# A minibinder against a Bacillus SseB N-terminal domain-containing protein

The target was the SseB protein N-terminal domain-containing protein from Bacillus.

Target sequence, possibly a single domain of the protein: MSLLEISPLDEALVEALQNEEKRGYFYEILQKSNLFVVASVEGDTTVDEEGDLISTNNTQLQIHYFEMEEGLMLPLYSDLKHLEMVIPEECPYVSMNAVELLRTIDLEANVILNPGTKFQKLFVKEEIEAICDNSIFDVFTKKNK

Starting minibinder, 63 residues: VRLRFRRRSSTDESLEAMQAISLLRVFGSGTVRFVAYGELYEVTRNPEAEDEEHAFSYERVPD

Predicted complex (target, then binder):
């Protein structure tokens, strides 16, 4: 019952915020998680029996970045419930592994996960790079020195 | 990569404007710019608005 209220990534984030020793675990869970991103659809699509658009070989997805004083920003979501709180309508999105998604985005972009919720986290571009090349875990091994 | 899409009930730029509004709420104030279908849009938070529902506006920016 309670496992249906938040995703494993959301739970891991909350634990890491309460206990510094759980931060490595959070990044481990993140690397195994899927994230959602809102994207525009260009090109050909098909419609299935439920009315959902399905991609074809001619479908292109465009991820929209947001320029603001804090820098180039991309909202991502760990669960569709968080996306629906921001866009309370049906919208096109992509779901893919977090590391694969992070490797795909603009190198100058920062990410904000689950904006406006208690599961929010800002990832600056340096942190994103460290997640993608696994150097984020080097910090935890140096604690013993 | 598996792509999943839904039929849109509004224009594409209004959906991205909702994300821009959420960002302005997180960071407090200012403007956000985004490109949708080759057009530049700008979302602005009116700091003097007392009604949160009407605190935000967006428009297409020429050039």
């Amino acid at each position: 019952m309670s496992l249906l209220e938040i995703s494993p990534l959301d739970e891991a984030l909350v634990e890491a915020l309460q206990n510094e020793e759980k931060r490595g675990y959070f990044y481990e869970i993140l690397q195994k998680s899927n994230l959602f991103v809102v994207a525009s659809v260009e090109g050909d699509t098909t419609v299935d029996e439920e009315g959902d658009l399905i991609s074809t070989n001619n479908t292109q997805l465009q991820i929209h970045y947001f320029e603001m004083e804090e820098g180039l920003m991309l909202p991502l979501y760990s669960d569709l419930k968080h996306l629906e709180m921001v866009i309370p309508e049906e919208c096109p999105y992509v779901s893919m592994n977090a590391v694969e998604l992070l490797r795909t985005i603009d190198l100058e972009a920062n990410v904000i996960l689950n904006p406006g919720t208690k599961f929010q986290k800002l990832f600056v571009k340096e942190e994103i790079e460290a997640i993608c090349d696994n150097s984020i875990f080097d910090v935890f091994t140096k604690k013993n020195k | 990569v598996r792509l999943r899409f839904r039929r849109r009930s509004s224009t594409d730029e209004s959906l991205e404007a909702m994300q821009a509004i959420s960002l302005l709420r997180v960071f407090g104030s200012g403007t956000v710019r985004f490109v949708a279908y080759g057009e530049l849009y700008e979302v602005t938070r009116n700091p003097e608005a007392e009604d949160e529902e009407h605190a935000f506006s967006y428009e297409r920016v020429p050039d």

All structures and binding effects described here were computed rather than observed.

## The first strand, the helix and the second strand

The first mutant carried R4H, and its predicted affinity held steady relative to the starting design. Arg4, on the binder's first strand, had formed a salt bridge with target Asp52, whereas histidine lay against target Tyr93. A hydrogen bond from binder Ser10 to target Glu89 also disappeared. Either these polar contacts were worth little or the new contact offset their loss. The edit was not kept.

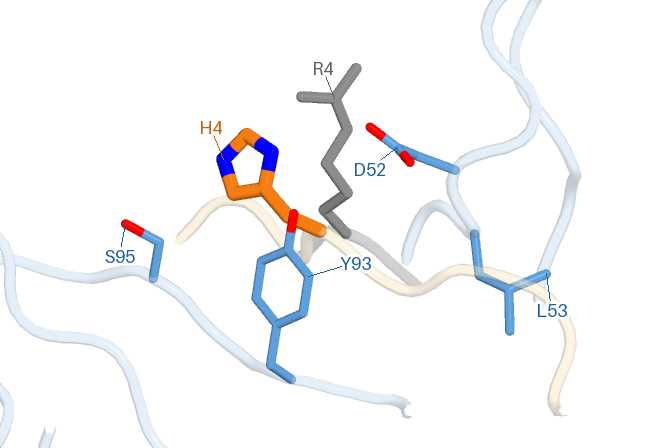
R4H, with the old side chain in gray, the new one in orange, and target Asp52, Leu53, Tyr93 and Ser95 in blue. Here and below, any dashes link polar atoms that lie close in one sampled model; the text goes by what most predictions agree on, which may be fewer bonds.

M18E was predicted to leave the binder holding the target less tightly. Met18, on the binder's helix, had rested against target Ile87. Glutamate still reached that residue, but its charge was probably a poor match for a hydrocarbon side chain. The binder also lost its Arg4 salt bridge, its Ser10 hydrogen bond and the backbone hydrogen bond from its Phe5 to target Leu53. Methionine stayed.

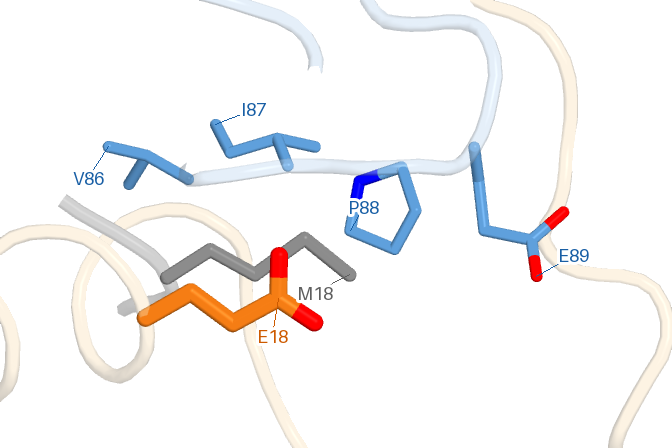
M18E beside target Val86, Ile87, Pro88 and Glu89.

Under F34Y, modelled binding was preserved. Both rings, projecting from the binder's second strand, met target Phe66, so the added hydroxyl seemed to be tolerated. The binder's Phe5 backbone bond and a salt bridge from its Arg6 to target Asp52 were lost at no evident cost. The starting sequence remained the best design so far.

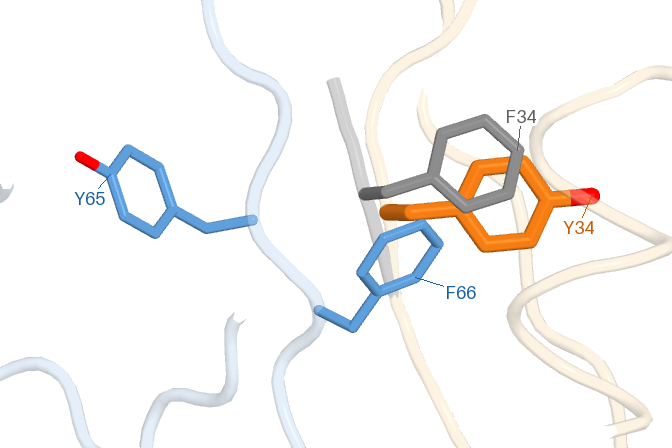
F34Y beside target Tyr65 and Phe66.

## The helix and the loop before it

E16L was a predicted gain for binding. Glu16, on the binder's helix, had touched target His64 and Phe66 and hydrogen-bonded to the histidine. Leucine gave up that bond but kept both neighbours, and a nonpolar side chain was probably easier to bury against these rings than a carboxylate. Elsewhere, binder Thr11 gained a hydrogen bond to target Ser40, while binder Ser10 and Leu23 parted from target Glu89 and Pro75, respectively. This mutant became the best design so far and the basis for comparison.

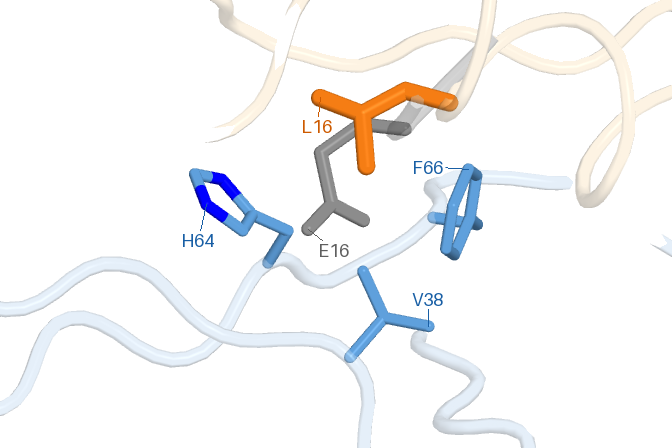
E16L with target Val38, His64 and Phe66.

The binder was next modified through L15Q, and its computed affinity stayed about level. Leu15, on the helix, had fitted against target Ile87, Glu89 and Cys91. Glutamine stayed against target Ile87 and Cys91 and hydrogen-bonded to Glu89 and the backbone of Glu90. An amide must give up bonds to water to make such contacts, which may explain the lack of a net gain. The binder's Thr11 bond and its Phe5 contact with target Leu53 were also lost. Leucine was retained.

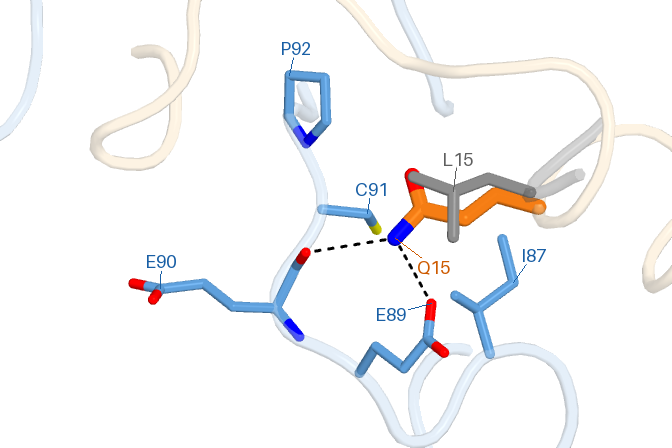
L15Q among target Ile87, Glu89, Glu90, Cys91 and Pro92.

By prediction, T11S left the binder attached about as tightly as before. Thr11, in the loop before the helix, had hydrogen-bonded to target Ser40 and touched target His64 and Pro92. Serine made no lasting contact, although the backbone of binder Val35 gained a hydrogen bond to target His64. The threonine's contacts therefore looked dispensable or replaceable. The edit was set aside.

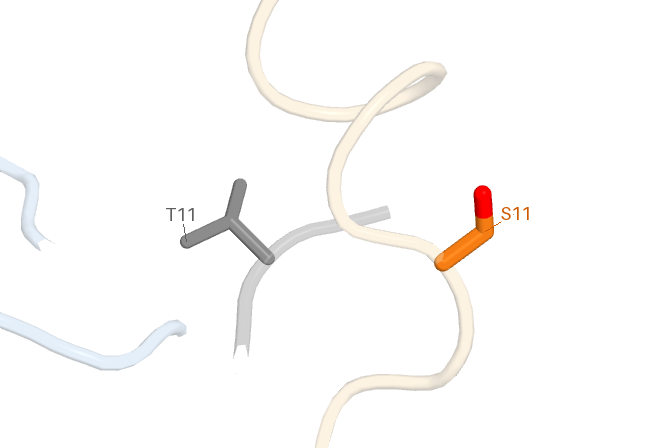
T11S, with the old binder laid onto the new pose and no target residue close enough to draw.

Predicted binding was preserved under S22W. Ser22, on the binder's helix, had touched target Val86. The much larger tryptophan also reached target Met85 and Pro115 and hydrogen-bonded to the proline's backbone, while binder Val26 lost contact with target Gln120. There was apparently room for bulk here, but covering more surface brought no clear benefit, and serine stayed.

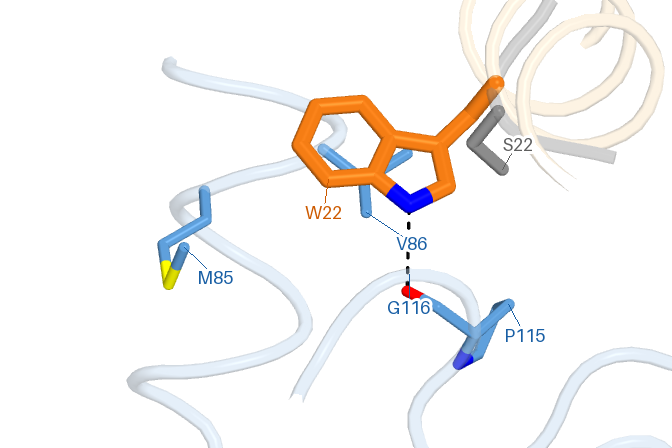
S22W with target Met85, Val86, Pro115 and Gly116.

F27L was a loss for modelled binding. Phe27, late in the binder's helix, had spanned target Met68, Glu70, Met73 and Ile112. Of these, leucine reached only Met68 and Ile112. The broad ring probably filled this methionine-rich patch better than a smaller aliphatic group could. A new contact between binder Arg7 and target Gly51 did not make up the difference, and the edit was dropped.

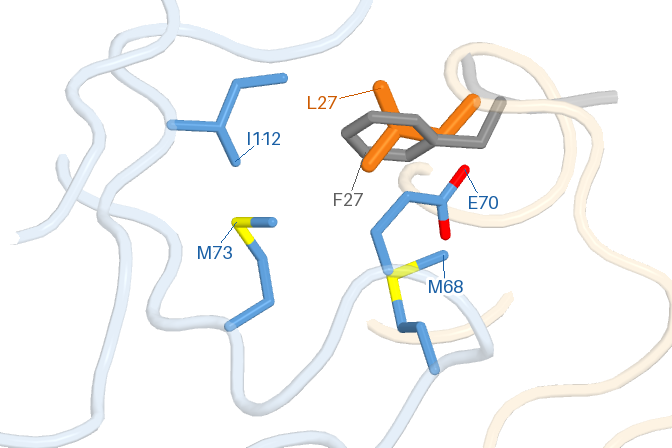
F27L with target Met68, Glu70, Met73 and Ile112.

When the binder was modified through D12M, its predicted affinity rose. Asp12, at the start of the helix, had made no stable contact with the target. Methionine reached target Ser40 and Pro92, so a long nonpolar side chain plausibly put an idle position to use. The binder regained its Ser10 hydrogen bond and formed the Val35 backbone bond, though its Leu3, Phe5 and Arg6 each gave up some contact. D12M joined E16L in the best design so far.

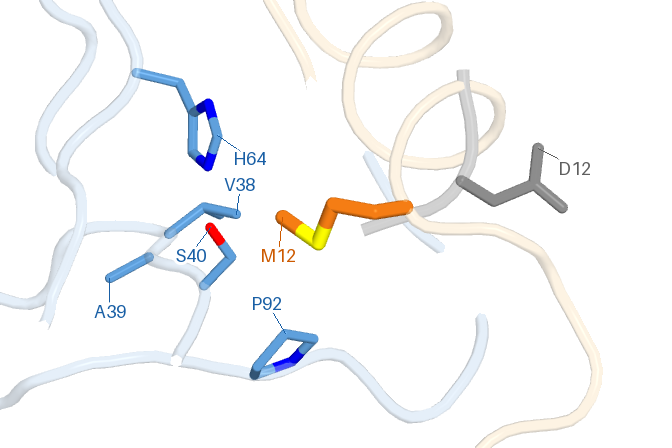
D12M near target Val38, Ala39, Ser40, His64 and Pro92.

## The strands

F5V was expected to leave the binder gripping the target about as tightly. Phe5, on the first strand, had contacted target Ser40, Val41, Leu53, Leu61 and Pro92, with a backbone hydrogen bond to Leu53. Valine lost that bond and touched only target Val41, Leu53 and Pro92. Binder Leu3 and Arg4 settled against target Val41 and Asp52, respectively, perhaps compensating for the missing ring. The edit was not carried forward.

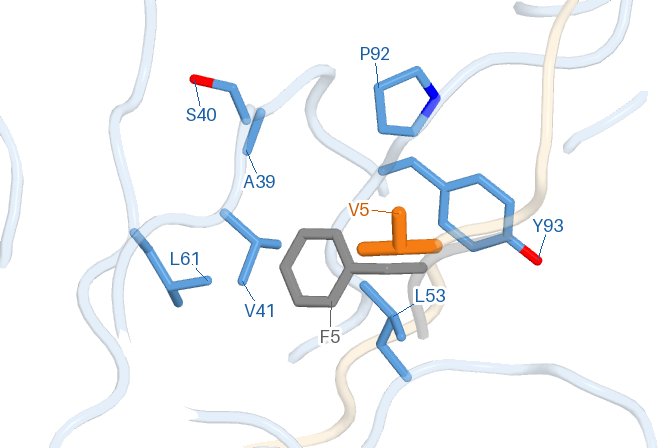
F5V with target Ala39, Ser40, Val41, Leu53, Leu61, Pro92 and Tyr93.

Computed binding was largely unchanged under R2L. Arg2, just ahead of the binder's first strand, had shared a backbone hydrogen bond with target Ser95, while leucine found no consistent partner. That bond, so near the end of the chain, probably contributed little. Arginine stayed.

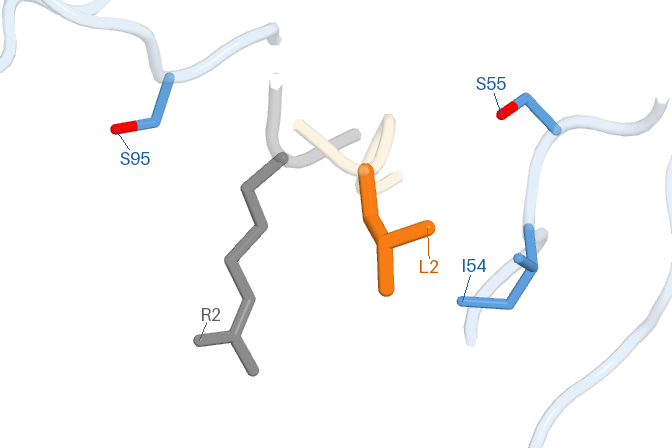
R2L near target Ile54, Ser55 and Ser95.

V32A was a gain for predicted binding. Val32, on the binder's second strand, had touched target Phe66 and Met68, and alanine kept only Met68. However, binder Leu23 now reached target Pro75, binder Leu24 met target Met68, and binder Ser29 hydrogen-bonded to target Glu70. Trimming the side chain may have let the helix and the following loop sit more snugly on the target. V32A was added to E16L and D12M in the best design so far.

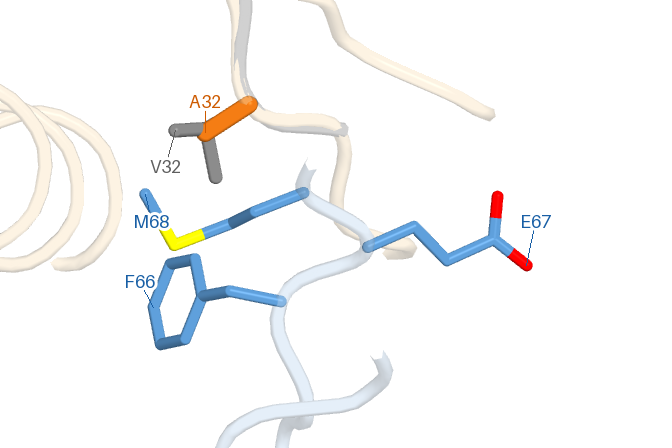
V32A beside target Phe66, Glu67 and Met68.

## The helix and the surface around target Phe66

With the binder modified through S14E, its modelled affinity held steady. Neither serine nor glutamate at this early helix position made a persistent contact with the target, which probably explained why the added charge mattered so little. The edit was not kept.

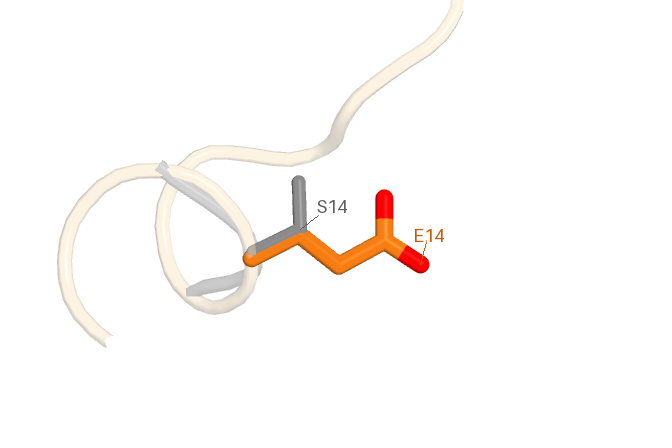
S14E, with no target residue close enough to draw.

F34I was predicted to leave the binder holding the target far less tightly. Isoleucine on the second strand still touched target Phe66, as phenylalanine had, but binder Leu16 lost that ring and binder Phe27 lost target Ile112. Binder Met12 also shifted from target Ser40 to Ala39, and binder Leu15 picked up target Pro92. Since tyrosine had been tolerated on the starting design, a flat aromatic ring at position 34 may have supported the helix in a way that a beta-branched side chain could not. Phenylalanine was retained.

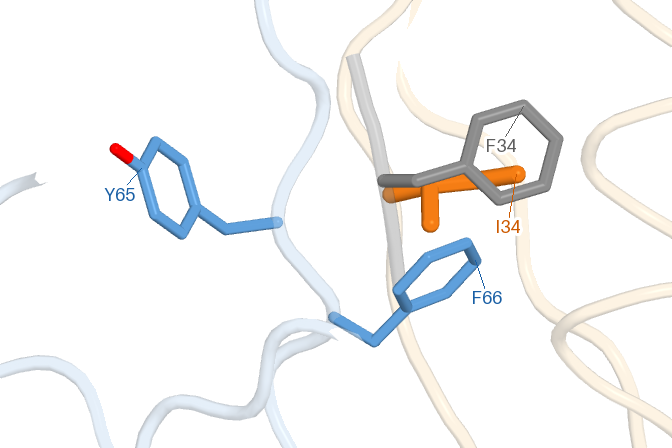
F34I beside target Tyr65 and Phe66.

Under A20M, computed binding was severely impaired. Ala20, midway along the binder's helix, had sat directly against target Phe66. Methionine touched both target Phe66 and Met68, and binder Gln19 gained target Val86, but binder Leu23 lost target Met73. The contacts alone did not explain so large a drop. Possibly the long side chain crowded a spot suited to a methyl group. Alanine stayed.

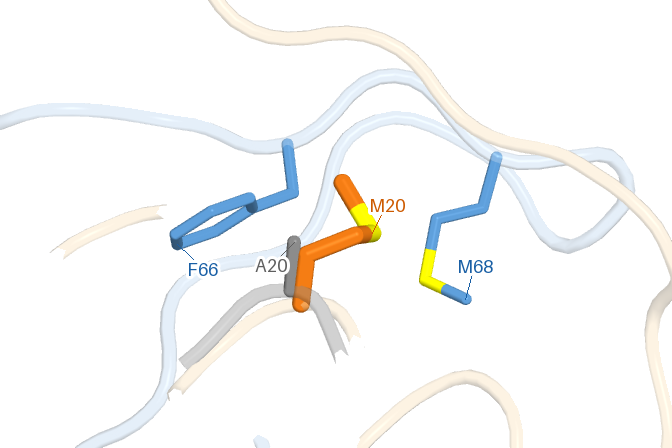
A20M with target Phe66 and Met68.

## The first strand and the far end of the helix

F5V, now made on the design carrying V32A, was again neutral for predicted binding. Binder Phe5 had contacted target Val41, Leu53 and Pro92. Valine let go of the proline, while binder Val1 picked up target Met96. The ring appeared unnecessary in this background too, and the best design so far was unchanged.

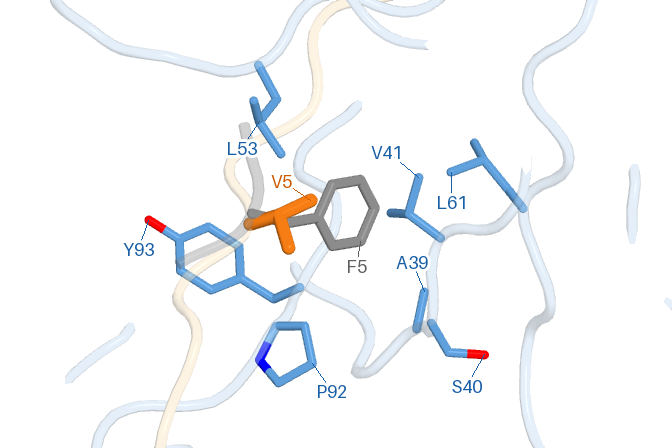
F5V among target Ala39, Ser40, Val41, Leu53, Leu61, Pro92 and Tyr93.

The same position was modified through F5Y, and the expected affinity stayed about the same. Tyrosine held none of phenylalanine's contacts with target Val41, Leu53 and Pro92, and binder Arg6 no longer leaned on target Glu90. Together with the valine mutants, this suggested that position 5 carried little of the interface, however well placed it looked. The edit was set aside.

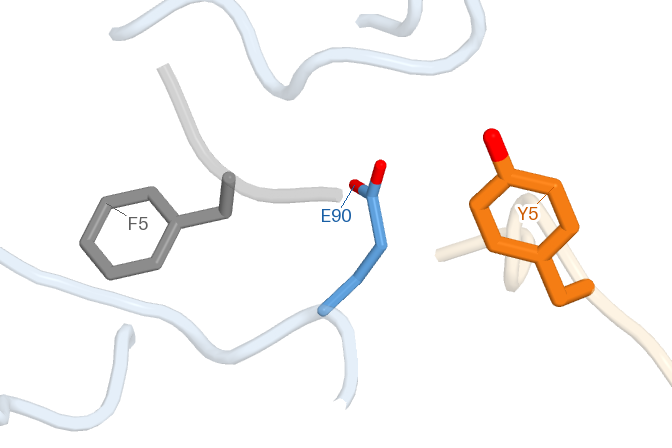
F5Y, with the old binder laid onto the new pose and target Glu90 drawn.

In the model, L24F left the binder bound less tightly. Leu24, on the helix, had touched target Met68, and phenylalanine did the same, while binder Phe27 gained target Leu122. These contacts did not account for the decline, although the rigid, bulkier ring may have fitted less comfortably. Leucine was kept.

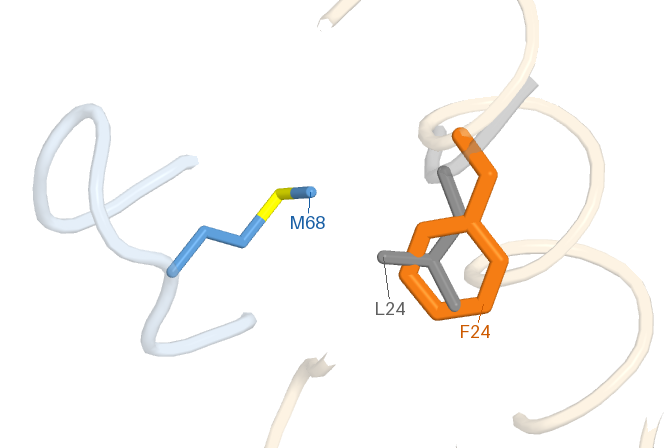
L24F beside target Met68.

## The whole interface

The best design overall combined E16L, D12M and V32A. It was predicted to bind far better than the start, and its interface was modelled with confidence.

Final sequence: VRLRFRRRSSTMESLLAMQAISLLRVFGSGTARFVAYGELYEVTRNPEAEDEEHAFSYERVPD

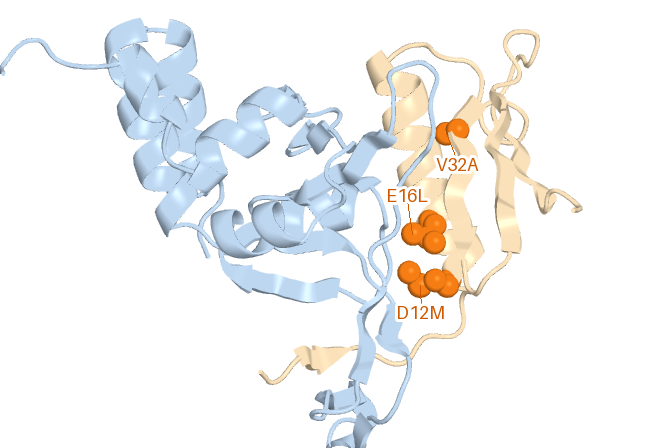
The final complex, with the target in pale blue, the binder in pale orange and the side chains that differ from the start as orange spheres.

The predictions favored a mostly nonpolar helix face and second strand laid across target His64, Phe66, Met68 and Met73. On the binder, this meant leucine at 16, a small alanine at 20 and 32, leucine at 24, phenylalanine at 27 and an aromatic ring at 34. Beside that core, they favored methionine at binder position 12, reaching target Ser40 and Pro92, and at 18, covering target Ile87. Binder positions 2, 4, 5, 11, 14, 15 and 22 tolerated the edits tried, and extra hydrogen bonds at 15 and 22 brought no clear advantage.

The predictions argued against acidic side chains at binder positions 12, 16 and 18, against added bulk at 20 and 24, and against trading the rings at 27 and 34 for branched aliphatic groups. They favored nonpolar side chains sized to each site, which sometimes meant a smaller one.